Mutations in a minibinder against 2-C-methyl-D-erythritol 2,4-cyclodiphosphate synthase

The target was 2-C-methyl-D-erythritol 2,4-cyclodiphosphate synthase from Acidothermus cellulolyticus.

Target sequence: MTAALLPRVGIGVDVHPFSPDRPLWLAGLHWPGEPGLAGHSDADVVIHALCNALLSAAGLGDLGTQFGTAEPEWRDAAGTRLLTETVRLVRDAGYAVGNAAVQLLGERPKLRERRTEAEQLLTETVGAPIALSAATTDGLGFLGRRDGLAAVATALVFPAR

Starting binder sequence: GEEEEEEELFAAQREELRREAPRLRAEAERQARREMPGDPDPEEFGNAVMEIALRLASEHLKEFARRRRAS

This is the structural model for those sequences.
């Protein structure tokens, strides 16, 4: 394999405090009865971390670099539309997405019942396998106190032929 | 307001993790190289780096969340 075909790995993160009067969007899905996150229209930390990982892998910085400075300016954009645009940017830069993984960190919601649904939506949106998992901090720290949610993602991309 | 102040605190957490990401990726690559000596298949190596990087970044975030409150 030549150097032009070597894979590249990116890392992305996102963290937001809760804003309980807002609806919760995670992984492109609405979660009724759960407190939402502060930020822009849907504040989907899973999708944001995934976008950041993809951009990182392609050498395109992060969401702030591509769409804004300190906070993204996408008040009307659904998370899956942002993810679609991110994949387009990655492809335009000469890369194909291999796969990605995202871990949601926090106490709630529990992903178990909807994990497959979420993974399918993300996979369809990206056009590559996306794995989703969750972890808690056993009640410790700001995530254990339910101050907010975090997500960390990694992505693997290859130079397009 | 209080929501805006909370957002600023969480923005600092995002920035810390963003700053650490290159180091964590490099460590993941070193661990994958040790676990897969020789000339591994590039896709297998990339997947190993990805898996290790996710684990390292997740643990870093958990530790960071714990430390912030303690200080």
């Amino acid at each position: 394999m030549t150097a032009a075909l070597l894979p590249r790995v990116g890392i992305g993160v996102d963290v937001h405090p809760f804003s309980p009067d807002r609806p919760l969007w995670l992984a492109g899905l609405h979660w009724p009865g759960e407190p939402g996150l502060a930020g822009h229209s849907d504040a989907d930390v899973v999708i944001h971390a995934l976008c950041n990982a993809l951009l990182s892998a392609a050498g395109l910085g992060d969401l702030g670099t591509q769409f804004g400075t300190a906070e993204p300016e996408w008040r009307d954009a659904a998370g899956t539309r942002l993810l679609t645009e991110t994949v387009r940017l990655v492809r335009d830069a000469g890369y194909a997405v291999g796969n990605a993984a995202v871990q949601l960190l926090g106490e709630r919601p529990k992903l178990r019942e909807r994990r497959t649904e979420a993974e399918q939506l993300l996979t369809e949106t990206v056009g590559a396998p996306i794995a989703l998992s969750a972890a808690t901090t056993d009640g410790l720290g700001f995530l254990g106190r339910r101050d907010g949610l975090a997500a960390v993602a990694t992505a693997l991309v290859f130079p397009a032929r | 307001g209080e929501e805006e102040e909370e957002e600023e605190l969480f923005a600092a957490q995002r920035e810390e993790l963003r700053r650490e990401a290159p180091r964590l990726r490099a460590e993941a690559e070193r661990q994958a190289r040790r676990e897969m000596p020789g000339d591994p298949d590039p896709e297998e190596f990339g997947n190993a780096v990805m898996e290790i990087a996710l684990r390292l970044a997740s643990e870093h975030l958990k530790e960071f969340a714990r430390r912030r409150r303690a200080s």

All structures and binding effects described here were computed, and none was measured in a laboratory.

Step 1 introduced E7S/P42F/A53H into the starting binder. E7 grazed the target, P42 lay against target M1, and A53 against target I11. Predicted affinity was much lower, and no reliable complex emerged. The larger rings at 42 and 53 may have crowded the interface.

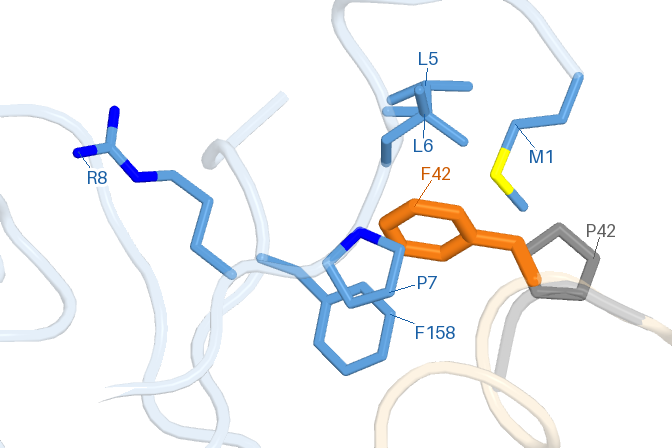
P42F on the earlier pose near target M1, L6 and P7, with the old side chain gray, the new one orange and target residues blue. The close-ups each come from a single predicted structure, whose polar contacts are dashed; the text goes by what most predictions agree on, which may be fewer bonds.

Step 2 tested R14S/L24N/L54V. R14 formed a salt bridge with target D14 and hydrogen-bonded to the target V15 backbone, L24 brushed target I11, and L54 covered target A101, V152, A153 and T154. The variant was predicted to bind far more weakly and had no dependable pose. Serine probably could not replace arginine's charge or reach.

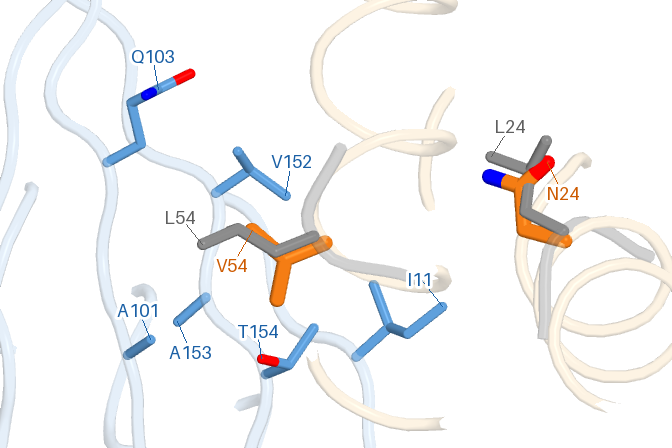
L54V and L24N on the earlier pose near target I11, A101 and V152.

Step 3 paired E3D/L54V. E3 had no steady contact, whereas L54 sat on the target's strands. The pair was predicted to weaken binding. D3 skimmed target R146, while V54 touched target Q103 and T154, suggesting that valine was too short to cover leucine's patch.

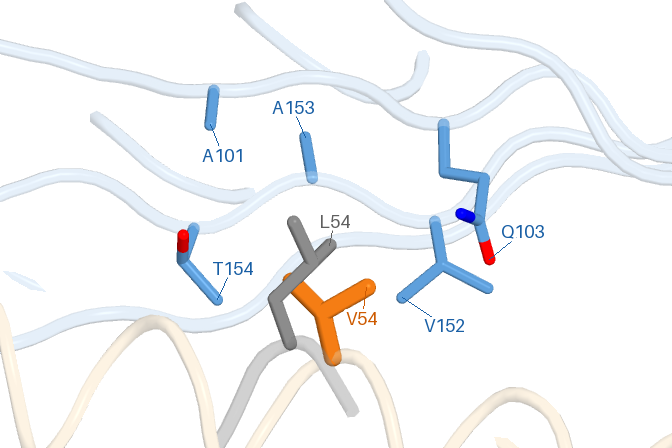
L54V with target Q103, V152 and T154.

Step 4 made E6R/E29R/K62R. E6 rested on target P17, E29 had no stable partner, and K62 lay against target L105 and T137. Predicted affinity was far lower. The binder adopted a different pose, with R6 on target R161 and R62 grazing target D92; the contacts did not explain the move.

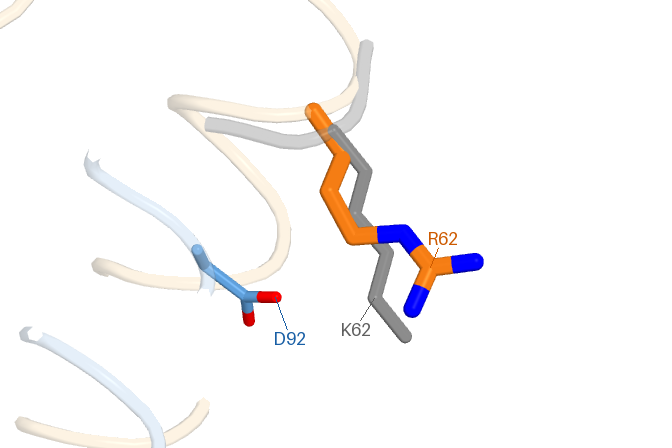
K62R and target D92, with the old binder laid onto the new pose.

In step 5, G46A/M50Q/L54E altered the second helix. G46 lightly touched target P7, V9 and L156, and M50 spanned target N99, A100 and T154 to L156, beside the L54 patch. Binding was predicted to be much weaker, with no credible pose. Burying polar groups in place of two hydrophobic side chains was probably costly.

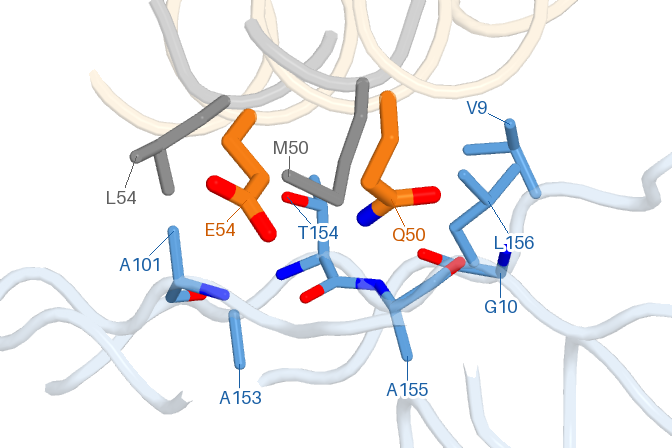
M50Q and L54E on the earlier pose near target V9, A101 and T154.

Step 6 tried E6G/R18F/V49S. E6 contacted target P17, R18 formed a salt bridge with target D62, and V49 met target V9. This design was predicted to bind more weakly. F18 reached target V13, N52 and D62, which apparently did not offset the lost charge pair and the fainter contacts of G6 and S49.

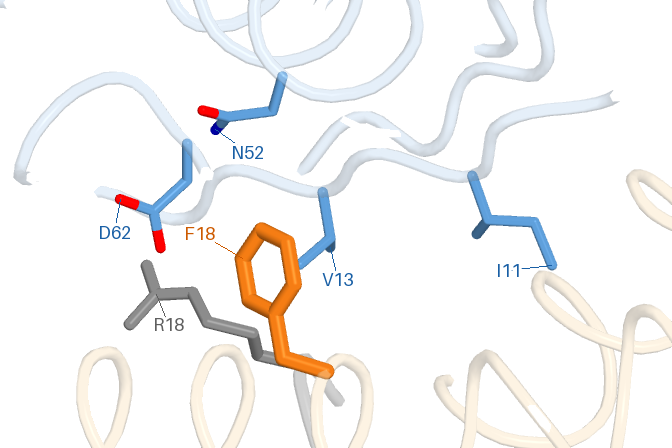
R18F with target V13, N52 and D62.

Step 7 combined R25M/L54I. R25 leaned on target V9, and L54 on the patch around target V152. Predicted affinity was much lower, and the binder could not be placed reliably. Isoleucine branches close to the backbone and may have fitted poorly, although R25M could have contributed.

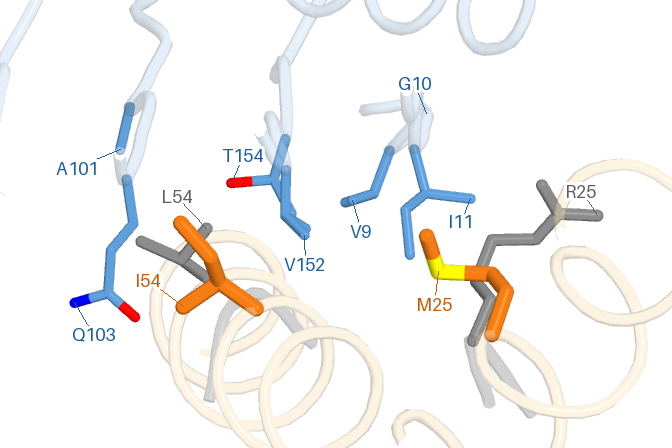
L54I and R25M with target V9, V152 and T154.

Step 8 introduced G46S/L54M, changing the glycine near target P7 and the leucine over target V152 to T154. The mutations were predicted to weaken binding greatly and left the pose uncertain. Hydrophobicity alone may not have sufficed at 54, or serine may have suited its nonpolar surroundings poorly.

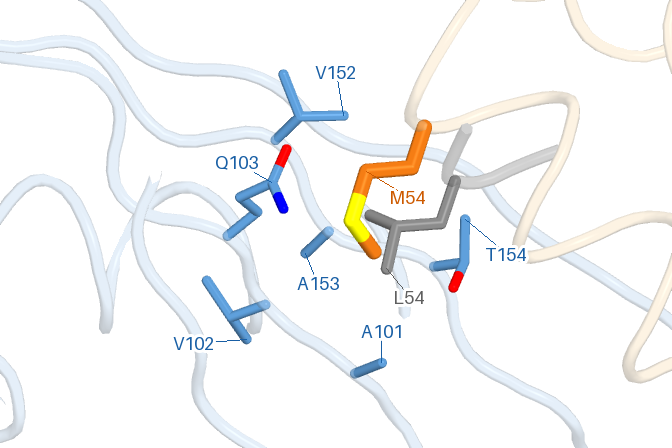
L54M with target A101, V152 and T154.

Step 9 tested F10L/R66E. F10 nestled among target V15, H16, P17, F142, D147 and G148, and R66 lay on target L140. The variant was predicted to bind much more weakly, without a convincing pose. Leucine probably underfilled the aromatic ring's site, though the charge reversal at 66 was not tested separately.

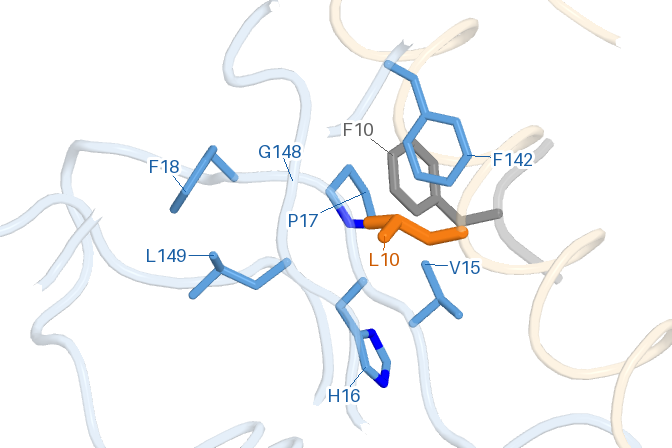
F10L on the earlier pose near target V15, P17 and F142.

Step 10 made R18K/G46I. R18 paired with target D62, and G46 skimmed target P7, V9 and L156. Predicted affinity was far lower, and no trustworthy complex formed. Since lysine kept the charge, isoleucine's bulk at a close approach seemed the likelier problem.

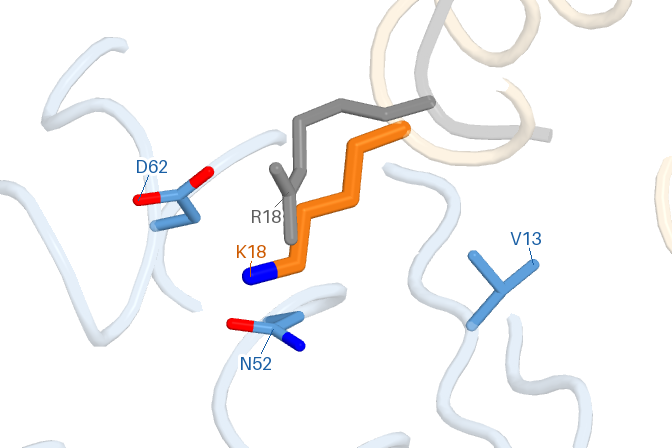
R18K with target V13, N52 and D62.

Step 11 tried E43Q/A57K/R69Y. E43 touched target F158, A57 faced target V152, and R69 sat near the like charge of target R145. These changes were predicted to weaken binding sharply, leaving no reliable pose. A long, charged lysine may have found no room against the hydrophobic strands.

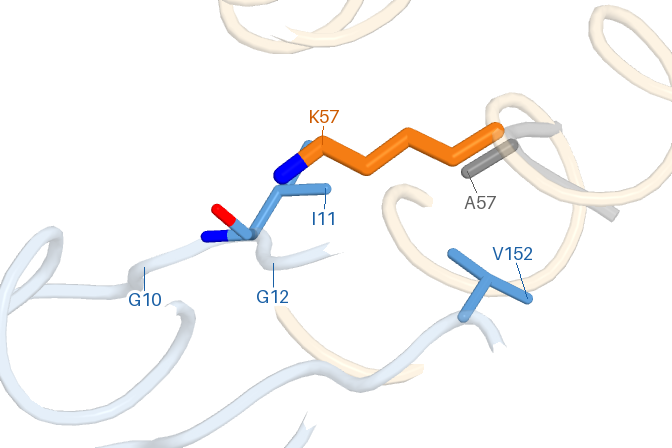
A57K on the earlier pose near target I11 and V152.

Step 12 paired N47M/R68H. N47 hydrogen-bonded to target N99, while R68 had no lasting contact. Predicted affinity was higher, and this became the best design so far. M47 only brushed target L156, and H68 grazed target F142 and R145. Removing a positive charge near that arginine may have helped, but these light contacts explained little.

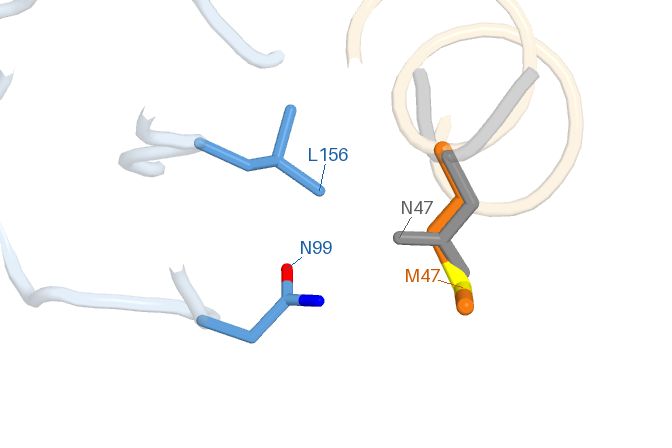
N47M with target N99 and L156.

Step 13 added R18P/P42Q to that design. R18 still paired with target D62, and P42 lightly touched target M1, L6 and P7. The variant was predicted to bind more weakly. Q42 settled against target L6 and P7, but P18 only grazed target V13, and binder R14 also lost its salt bridge. Proline may have distorted the first helix.

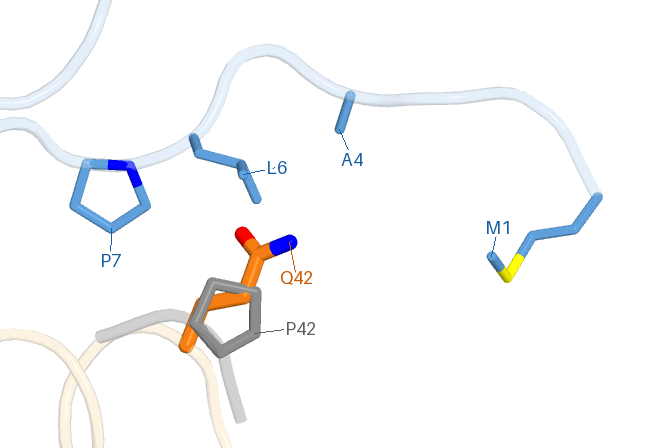
P42Q with target M1, L6 and P7.

Step 14 introduced E6R/A48L/F64L. E6 lay on target P17, A48 had no steady contact, and F64 brushed target F142. The set was predicted to strengthen binding and was carried forward. R6 kept its contact with target P17 and hydrogen-bonded to the target D147 backbone, a plausible benefit, while neither leucine added contacts. Binder R18 drew away from target D62. The contrast with step 4 suggested that the effect of E6R depended on the other mutations present.

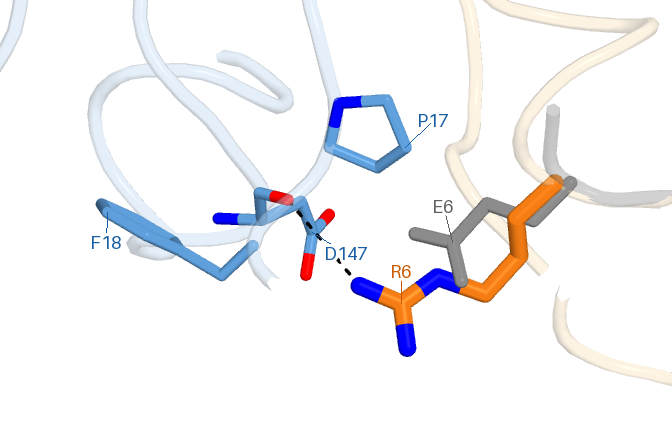
E6R with target P17 and D147.

Step 15 tested E3K/E7S/L54K. E3 had no stable partner, E7 skimmed target P17 and A38, and L54 covered target V152 to T154. Predicted affinity was lower than for the best design so far. All three new residues made only glancing contacts, and binder R14 lost its salt bridge. Lysine's charge probably suited the largely nonpolar patch poorly.

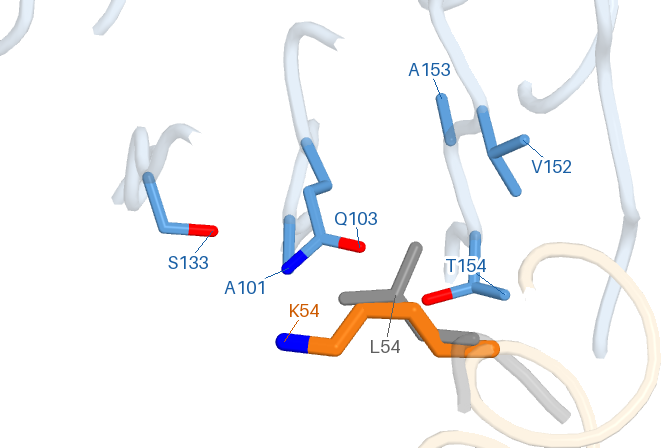
L54K with target A101, S133, V152 and T154.

Step 16 made R18L/L24Y/A70I. R18 now only grazed target V13 and D62, L24 brushed target I11, and A70 rested on target D147. The combination was predicted to weaken binding. L18 lay against target V13, Y24 gained nothing, and I70 lost contact. That loss, or removing the positive charge near target D62, may have been responsible.

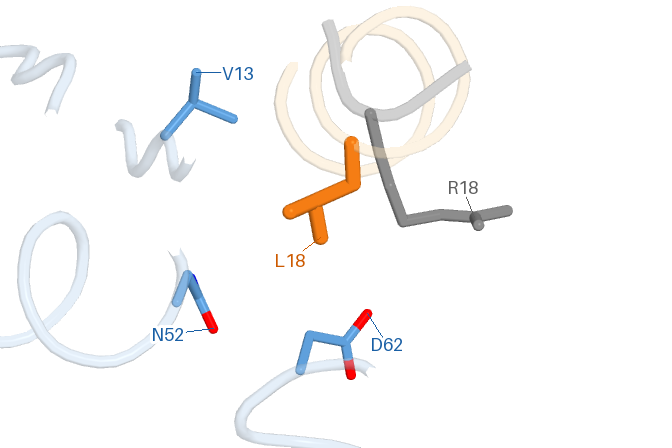
R18L with target V13, N52 and D62.

Step 17 tried Q13L/G46A/L61V. Q13 lay on target F142, G46 skimmed target V9 and L156, and L61 touched target L105, A150 and V152. This variant was predicted to bind more tightly and became the best design so far. L13 offered target F142 a hydrophobic partner and A46 met target P7, either of which could have helped, while V61 retained only target L105. Alanine's acceptance at 46 pointed to M50Q/L54E as the likelier cause in step 5.

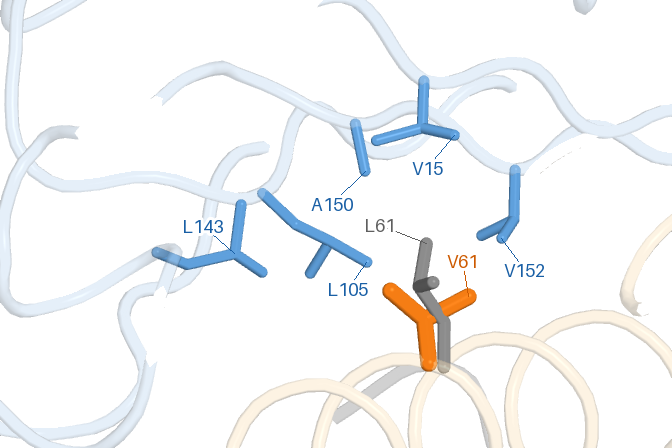
L61V with target L105, A150 and V152.

Step 18 combined F10H/R18V/R25W. F10 occupied its site between target P17 and F142, R18 grazed target V13 and D62, and R25 brushed target V9 and I11. Predicted affinity was much lower, with no dependable pose. The smaller, more polar histidine probably replaced phenylalanine poorly, although the other mutations may have contributed.

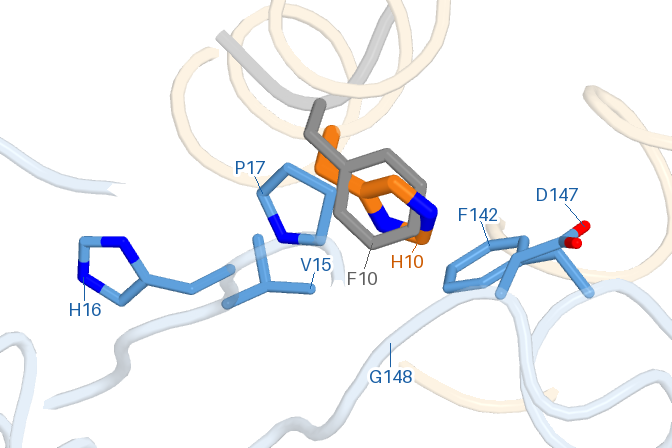
F10H on the earlier pose near target V15, P17 and F142.

The best design overall came from step 17 and carried E6R/Q13L/G46A/N47M/A48L/L61V/F64L/R68H. It was predicted to bind far more tightly than the starting binder, with a confidently modelled interface.

Final binder sequence: GEEEEREELFAALREELRREAPRLRAEAERQARREMPGDPDPEEFAMLVMEIALRLASEHVKELARRHRAS

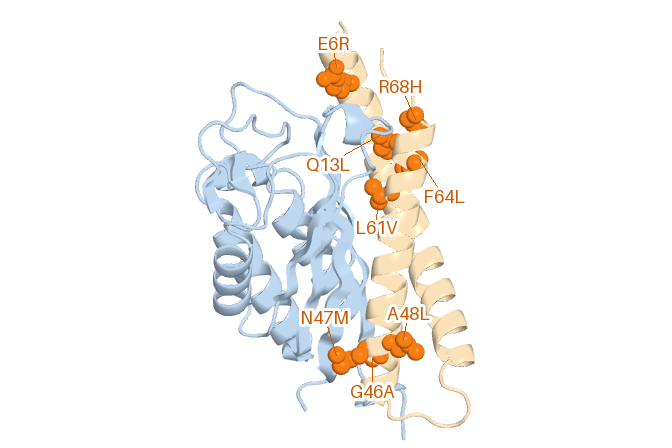
The final complex, with the target pale blue, the binder pale orange and side chains differing from the start as orange spheres.

Because mutations were always grouped, preferences at single positions remained inferences. The predictions favored two helices laying hydrophobic side chains across the target's strands. On the first helix, they favored aromatic F10 between target P17 and F142, L13 on target F142, and R14 pairing with target D14 and the target V15 backbone. On the second, they favored M50 and L54 over target V152 to L156, with small residues at 46, 53 and 57. Binder S58 supplied a hydrogen bond to target Q103, and binder V61, A65 and H68 extended the interface over target L105, L143 and F142.

The predictions disfavored polar or charged replacements at binder positions 10, 50 and 54, bulk at 46, 53 and 57, and proline within the first helix. Every variant that replaced binder F10, L54 or R18 had lower predicted affinity, even with similar side chains, although R18 itself ended with little target contact.